Interviewer: The target is a bacterial RelE/ParE family toxin from a type II toxin-antitoxin system, with this sequence: MKVTLHPAAEQDVHEAAAFYEREGSPIVAARFVAEFKRLAALLLEHPDIGSPRSNGQRGFAMSVFPYTVVYRVIADEVRILVVKHDSKRPGFGGRRA

The starting binder is this nanobody: QVQLQESGGGLVQPGGSLRLSCAASGFTVGRAIMSWVRQAPGEGREWVSVIYANTDSTYYVDSVKGRFTIARDNVKNTLYLLMDSLKSDDTAVYYCAKLALYPGEGGGTYWGQGTQVTVSS

Where do they meet?

Designer: The site spans the target's helical residues F19, Y20, E23, I27, V28 and R31, the G24 and S25 turn, a loop from V64 to P66, and the area around H85. The nanobody engages it with its CDR loops and framework residue W47. I number each chain sequentially, without an antibody scheme. The structures are computed rather than measured, so read every effect on binding as a prediction.

Interviewer: With the starting nanobody as the template, what does P103L do?

Designer: It underperforms in silico. P103, in the binder's CDR3, rests against target F19, and the leucine mutant has no reliable placement on the toxin. Proline restricts the backbone, so it may help shape the loop as well as supply a contact.

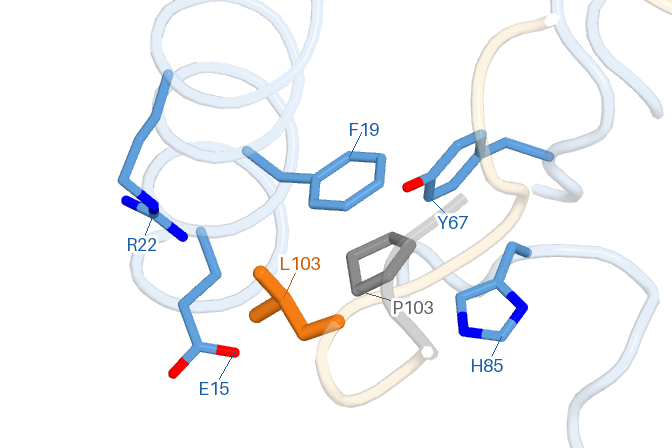
P103L near target E15, F19, R22, Y67 and H85, with the old side chain gray, the new one orange and target residues blue. The close-ups each come from a single predicted structure, whose polar contacts are dashed; the description keeps to bonds found in a majority of the models.

Interviewer: What about A100V, in the same loop?

Designer: This mutant also underperforms the template. The alanine touches target F19, while valine leaves the binding mode uncertain. Valine branches right beside the backbone, which may be awkward here even though it is hydrophobic.

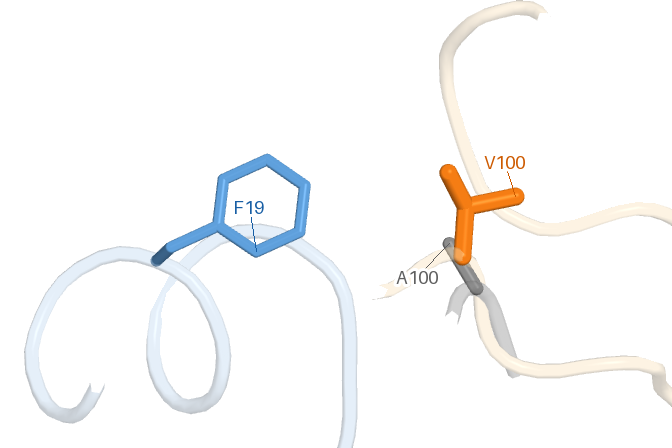
A100V beside target F19.

Interviewer: How does Y52F fare in CDR2?

Designer: It underperforms in silico. Binder Y52 lies against target V28, R31, V64 and F65, and no dependable complex emerges with phenylalanine. Only the hydroxyl is removed, so that group seems to matter, although it has no identified hydrogen bond to the target that would explain why.

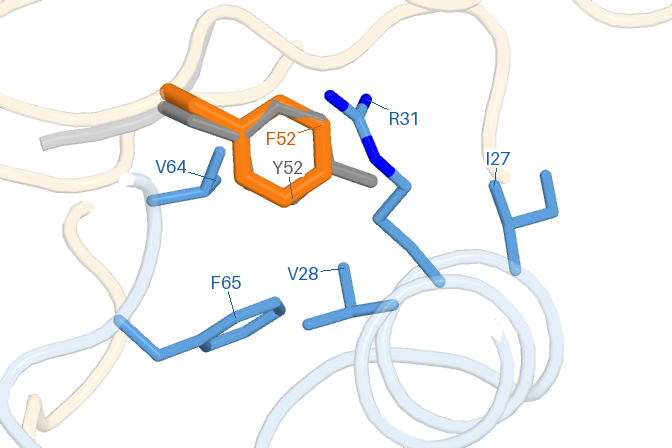
Y52F among target I27, V28, R31, V64 and F65.

Interviewer: And R31D, at the binder's own position 31?

Designer: That outperforms the template in silico and is carried forward. Neither arginine nor aspartate at this CDR1 position keeps a consistent contact with the toxin, so contacts don't explain the gain. Reversing the charge might alter longer-range electrostatics or the loop's preferred shape.

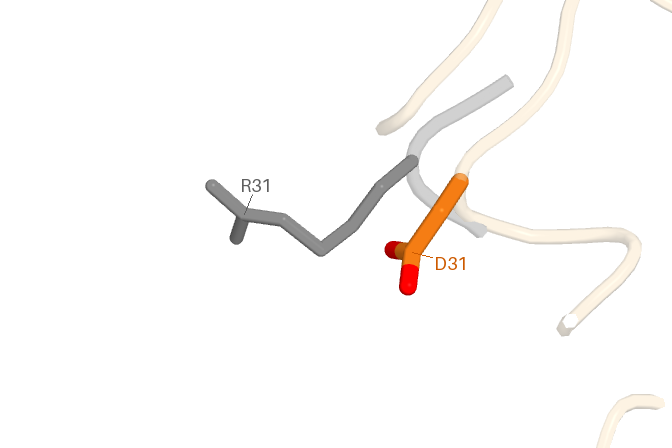
Binder substitution R31D, with no target residue near enough to be drawn.

Interviewer: On the R31D template, what happens with Y59N?

Designer: It underperforms by a wide margin. Y59 in CDR2 leans on target I27, and the asparagine mutant cannot be placed with confidence. A short, polar amide is probably a poor replacement for a broad ring against a hydrocarbon side chain.

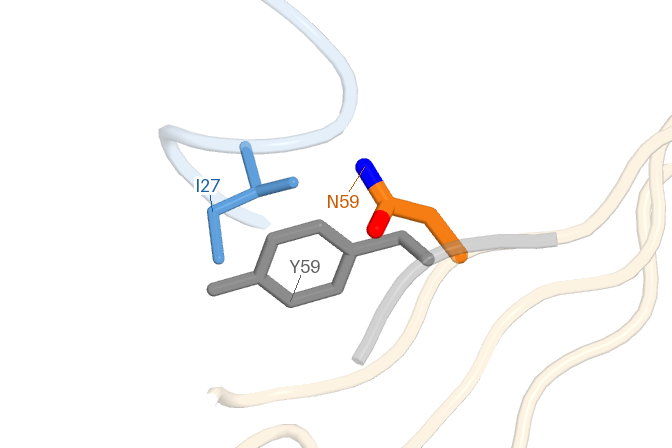
Y59N next to target I27.

Interviewer: What does L101F do?

Designer: In silico, it falls far below the template. Binder L101 hydrogen-bonds through its backbone to target Y20 and sets its side chain against target P66. With phenylalanine, the docking becomes uncertain. My inference is that the larger, rigid ring cannot fit while the backbone stays in position for that bond.

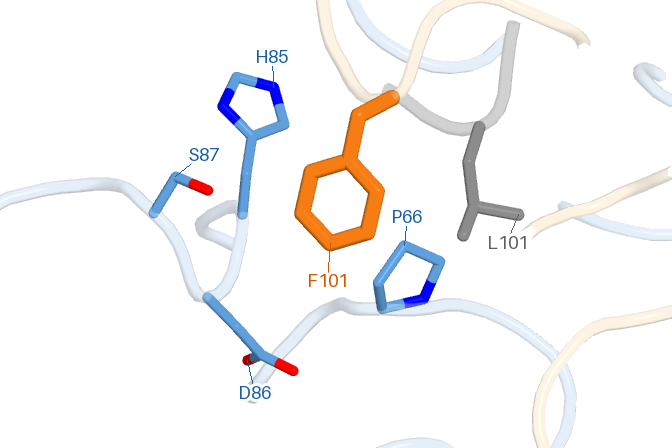
L101F with target P66, H85, D86 and S87.

Interviewer: And its neighbor, Y102H?

Designer: This mutant outperforms in silico, so the template becomes R31D/Y102H. Tyrosine contacts target P66, H85 and S87, whereas histidine nestles against P66, Y67 and H85. The smaller polar ring may sit more comfortably beside the target's rings, bringing Y67 into the contact.

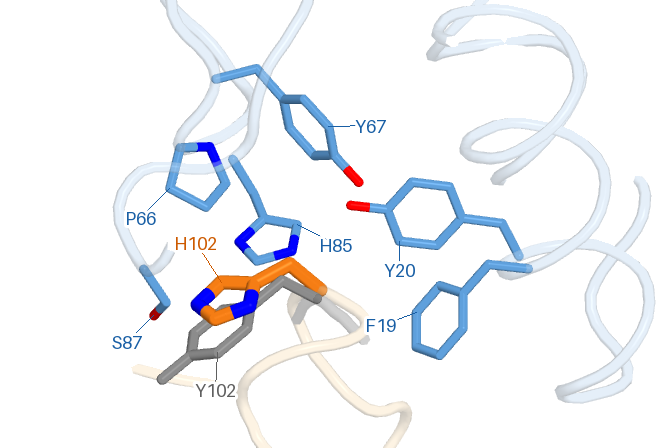
Y102H amid target F19, Y20, P66, Y67, H85 and S87.

Interviewer: What comes of H102W?

Designer: It underperforms heavily. Tryptophan keeps the contact with target H85 but gives up P66 and Y67. Binder P103, which also touches target H85 in this template, loses that contact. The bulky double ring seems to disturb its neighbor's fit along with its own.

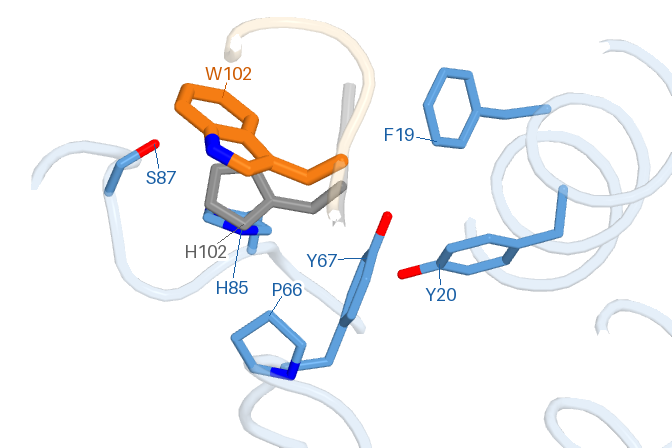
H102W with target F19, Y20, P66, Y67, H85 and S87.

Interviewer: Further along CDR3, how does T109K compare?

Designer: It greatly underperforms the template in silico. Binder T109 hydrogen-bonds with target E23 through both backbone and side-chain atoms, and the lysine mutant finds no convincing pose. Lysine near glutamate might suggest a salt bridge, but a long, flexible chain probably cannot reproduce the close geometry of threonine's hydroxyl.

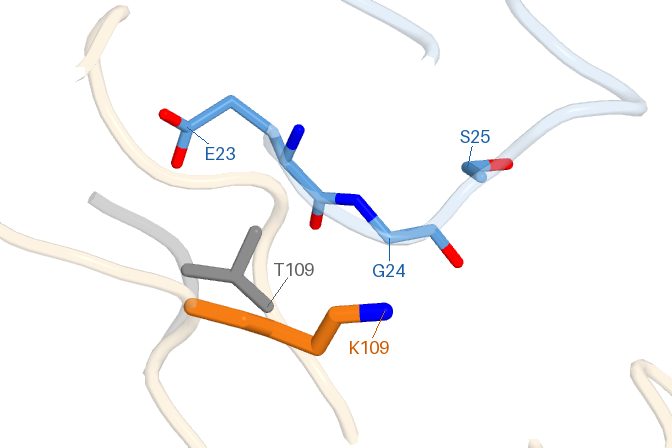
T109K laid onto the earlier design's pose, beside target E23, G24 and S25.

Interviewer: What does Y52F do on the R31D/Y102H template?

Designer: Here it underperforms by a large margin. The tyrosine still meets target V28, R31, V64 and F65, and removing its hydroxyl again leaves the complex poorly defined. Losing in both backgrounds strengthens the inference that a ring alone is insufficient.

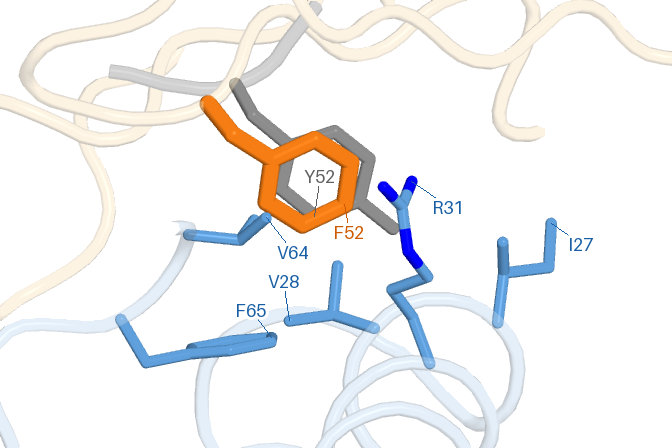
Y52F alongside target I27, V28, R31, V64 and F65.

Interviewer: And P103V?

Designer: The mutant underperforms badly in silico. Proline lies against target F19 and H85, while valine yields no trustworthy arrangement. Since leucine loses here too, hydrophobicity apparently cannot replace proline's ring and its hold on the backbone.

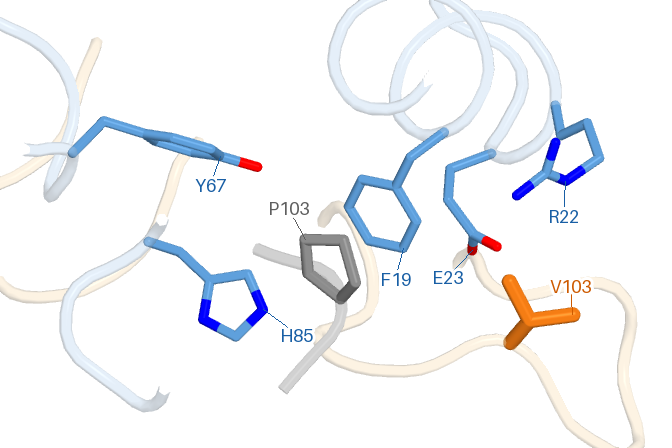
P103V laid onto the earlier design's pose, near target F19, R22, E23, Y67 and H85.

Interviewer: How about H102G?

Designer: It lands far behind the template. Histidine's packing against target P66, Y67 and H85 gives way to a glancing touch on F19 and H85, and binder P103 again loses target H85. Glycine removes the side chain and frees the backbone, and either change could contribute.

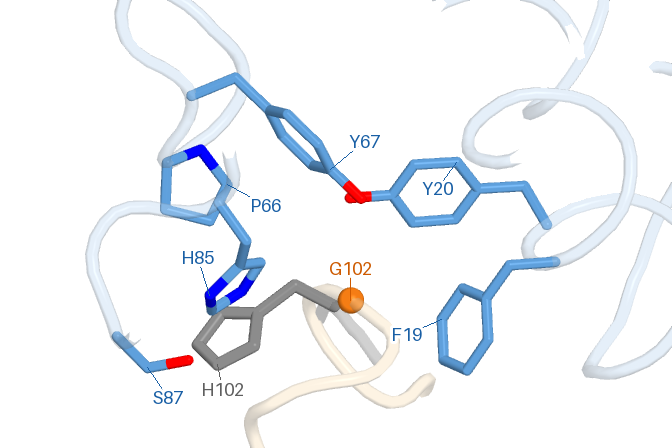
H102G near target F19, Y20, P66, Y67, H85 and S87.

Interviewer: What is the result for H102M?

Designer: It sharply underperforms in silico. Where histidine sits against target P66, Y67 and H85, methionine gives no settled binding mode. A flexible, nonpolar chain may lack the flat shape or polarity that suits this spot.

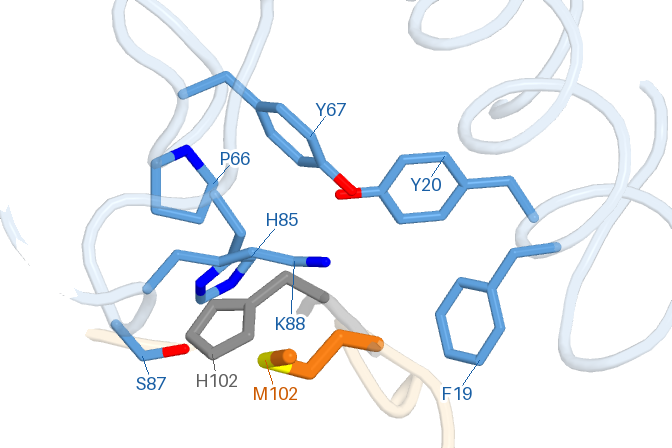
H102M among target F19, Y20, P66, Y67, H85, S87 and K88.

Interviewer: Back in CDR2, what does Y59L do?

Designer: That substitution strongly underperforms. Leucine looks a reasonable partner for target I27, the residue tyrosine touches, yet the mutant's position on the toxin is unresolved. With both asparagine and leucine losing, I infer that tyrosine's reach, flat face or hydroxyl matters.

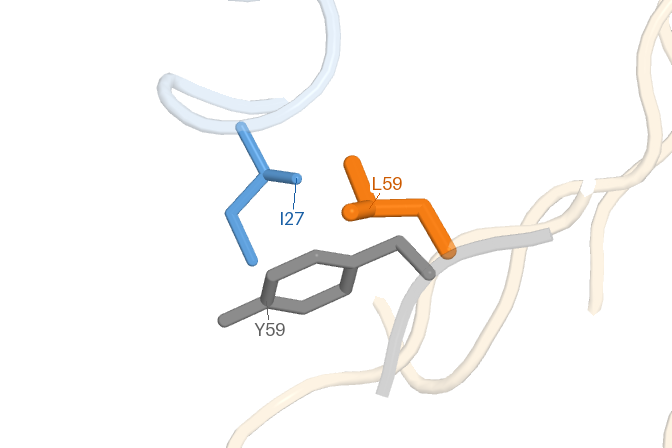
Y59L beside target I27.

Interviewer: And H102I?

Designer: In silico, it underperforms by a long way. No reliable interface replaces histidine's contacts with target P66, Y67 and H85. Histidine does better than larger aromatics, nonpolar chains and glycine, which suggests a preference for a compact polar ring. The template remains R31D/Y102H.

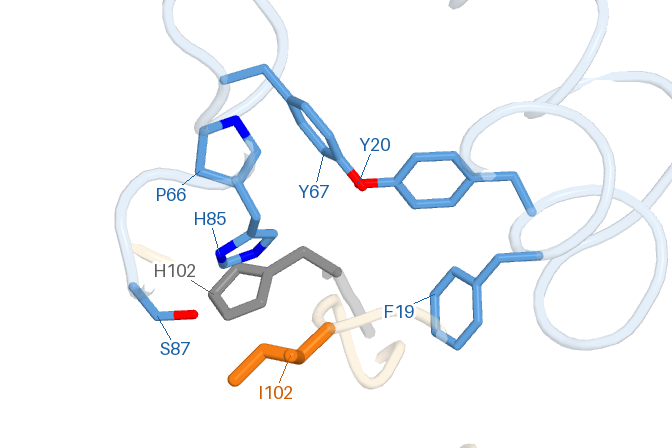
H102I with target F19, Y20, P66, Y67, H85 and S87.

Interviewer: How does A100P fare?

Designer: It outperforms in silico and joins the template. Proline keeps alanine's contact with target F19 and also reaches target E23. Valine is similar in size and loses in the starting background, so added bulk alone is an unlikely explanation. Proline may steady CDR3 in a suitable shape while presenting more surface to the helix.

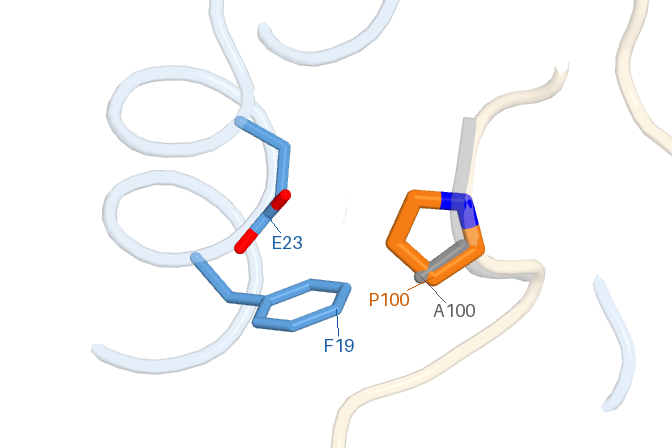
A100P next to target F19 and E23.

Interviewer: What happens with P100K?

Designer: It underperforms that template by a wide margin, so proline stays. Lysine still lies against target F19 and E23, but shows no salt bridge to the glutamate. Meanwhile, binder H102 loses a hydrogen bond to target S87 that it makes in the proline template. This suggests that position 100 influences how the rest of the loop sits.

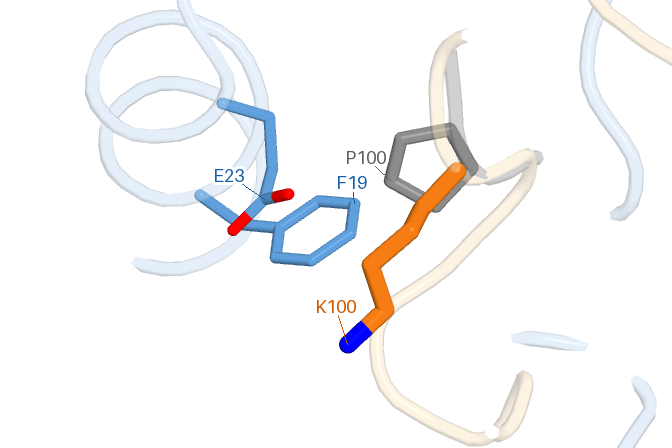
P100K beside target F19 and E23.

Interviewer: Which design ranks best overall?

Designer: R31D/A100P/Y102H, which far outperforms the starting nanobody in silico, though its modeled interface is only moderately certain. Its sequence is: QVQLQESGGGLVQPGGSLRLSCAASGFTVGDAIMSWVRQAPGEGREWVSVIYANTDSTYYVDSVKGRFTIARDNVKNTLYLLMDSLKSDDTAVYYCAKLPLHPGEGGGTYWGQGTQVTVSS

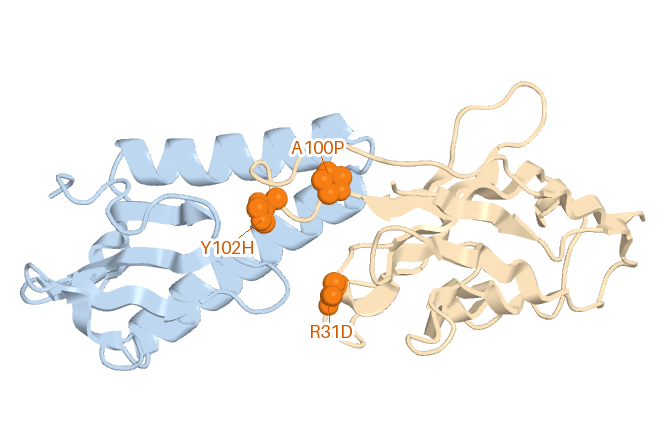
The whole final complex, with the target pale blue, the binder pale orange and the side chains of R31D/A100P/Y102H as orange spheres.

Interviewer: What does this target want from a binder?

Designer: The predictions favor a closely fitted, probably stiff CDR3. That means proline at binder position 100 against target F19 and E23, and proline at 103 against target F19 and H85. Between them, leucine at 101 meets target P66 while its backbone bonds to Y20. Histidine at 102 fits against target P66, Y67 and H85 and bonds to S87. Threonine at 109 supplies short-range hydrogen bonding to target E23.

In CDR2, they favor tyrosine at 52, against target V28, R31, V64 and F65, and at 59, against target I27. Aspartate is preferred to arginine at binder position 31, without a lasting contact. The model also has binder W47 on the target's G24 and S25 turn, binder S57 bonded to target R31, and binder I33 and L99 on target V28, though no mutant tests those positions.

The predictions argue against enlarging the side chains at binder positions 101 and 102, trading the histidine for glycine or a nonpolar chain, and replacing the prolines or CDR2 tyrosines with merely hydrophobic residues. They also disfavor lysine at 100 or 109, despite the nearby negative charge of target E23.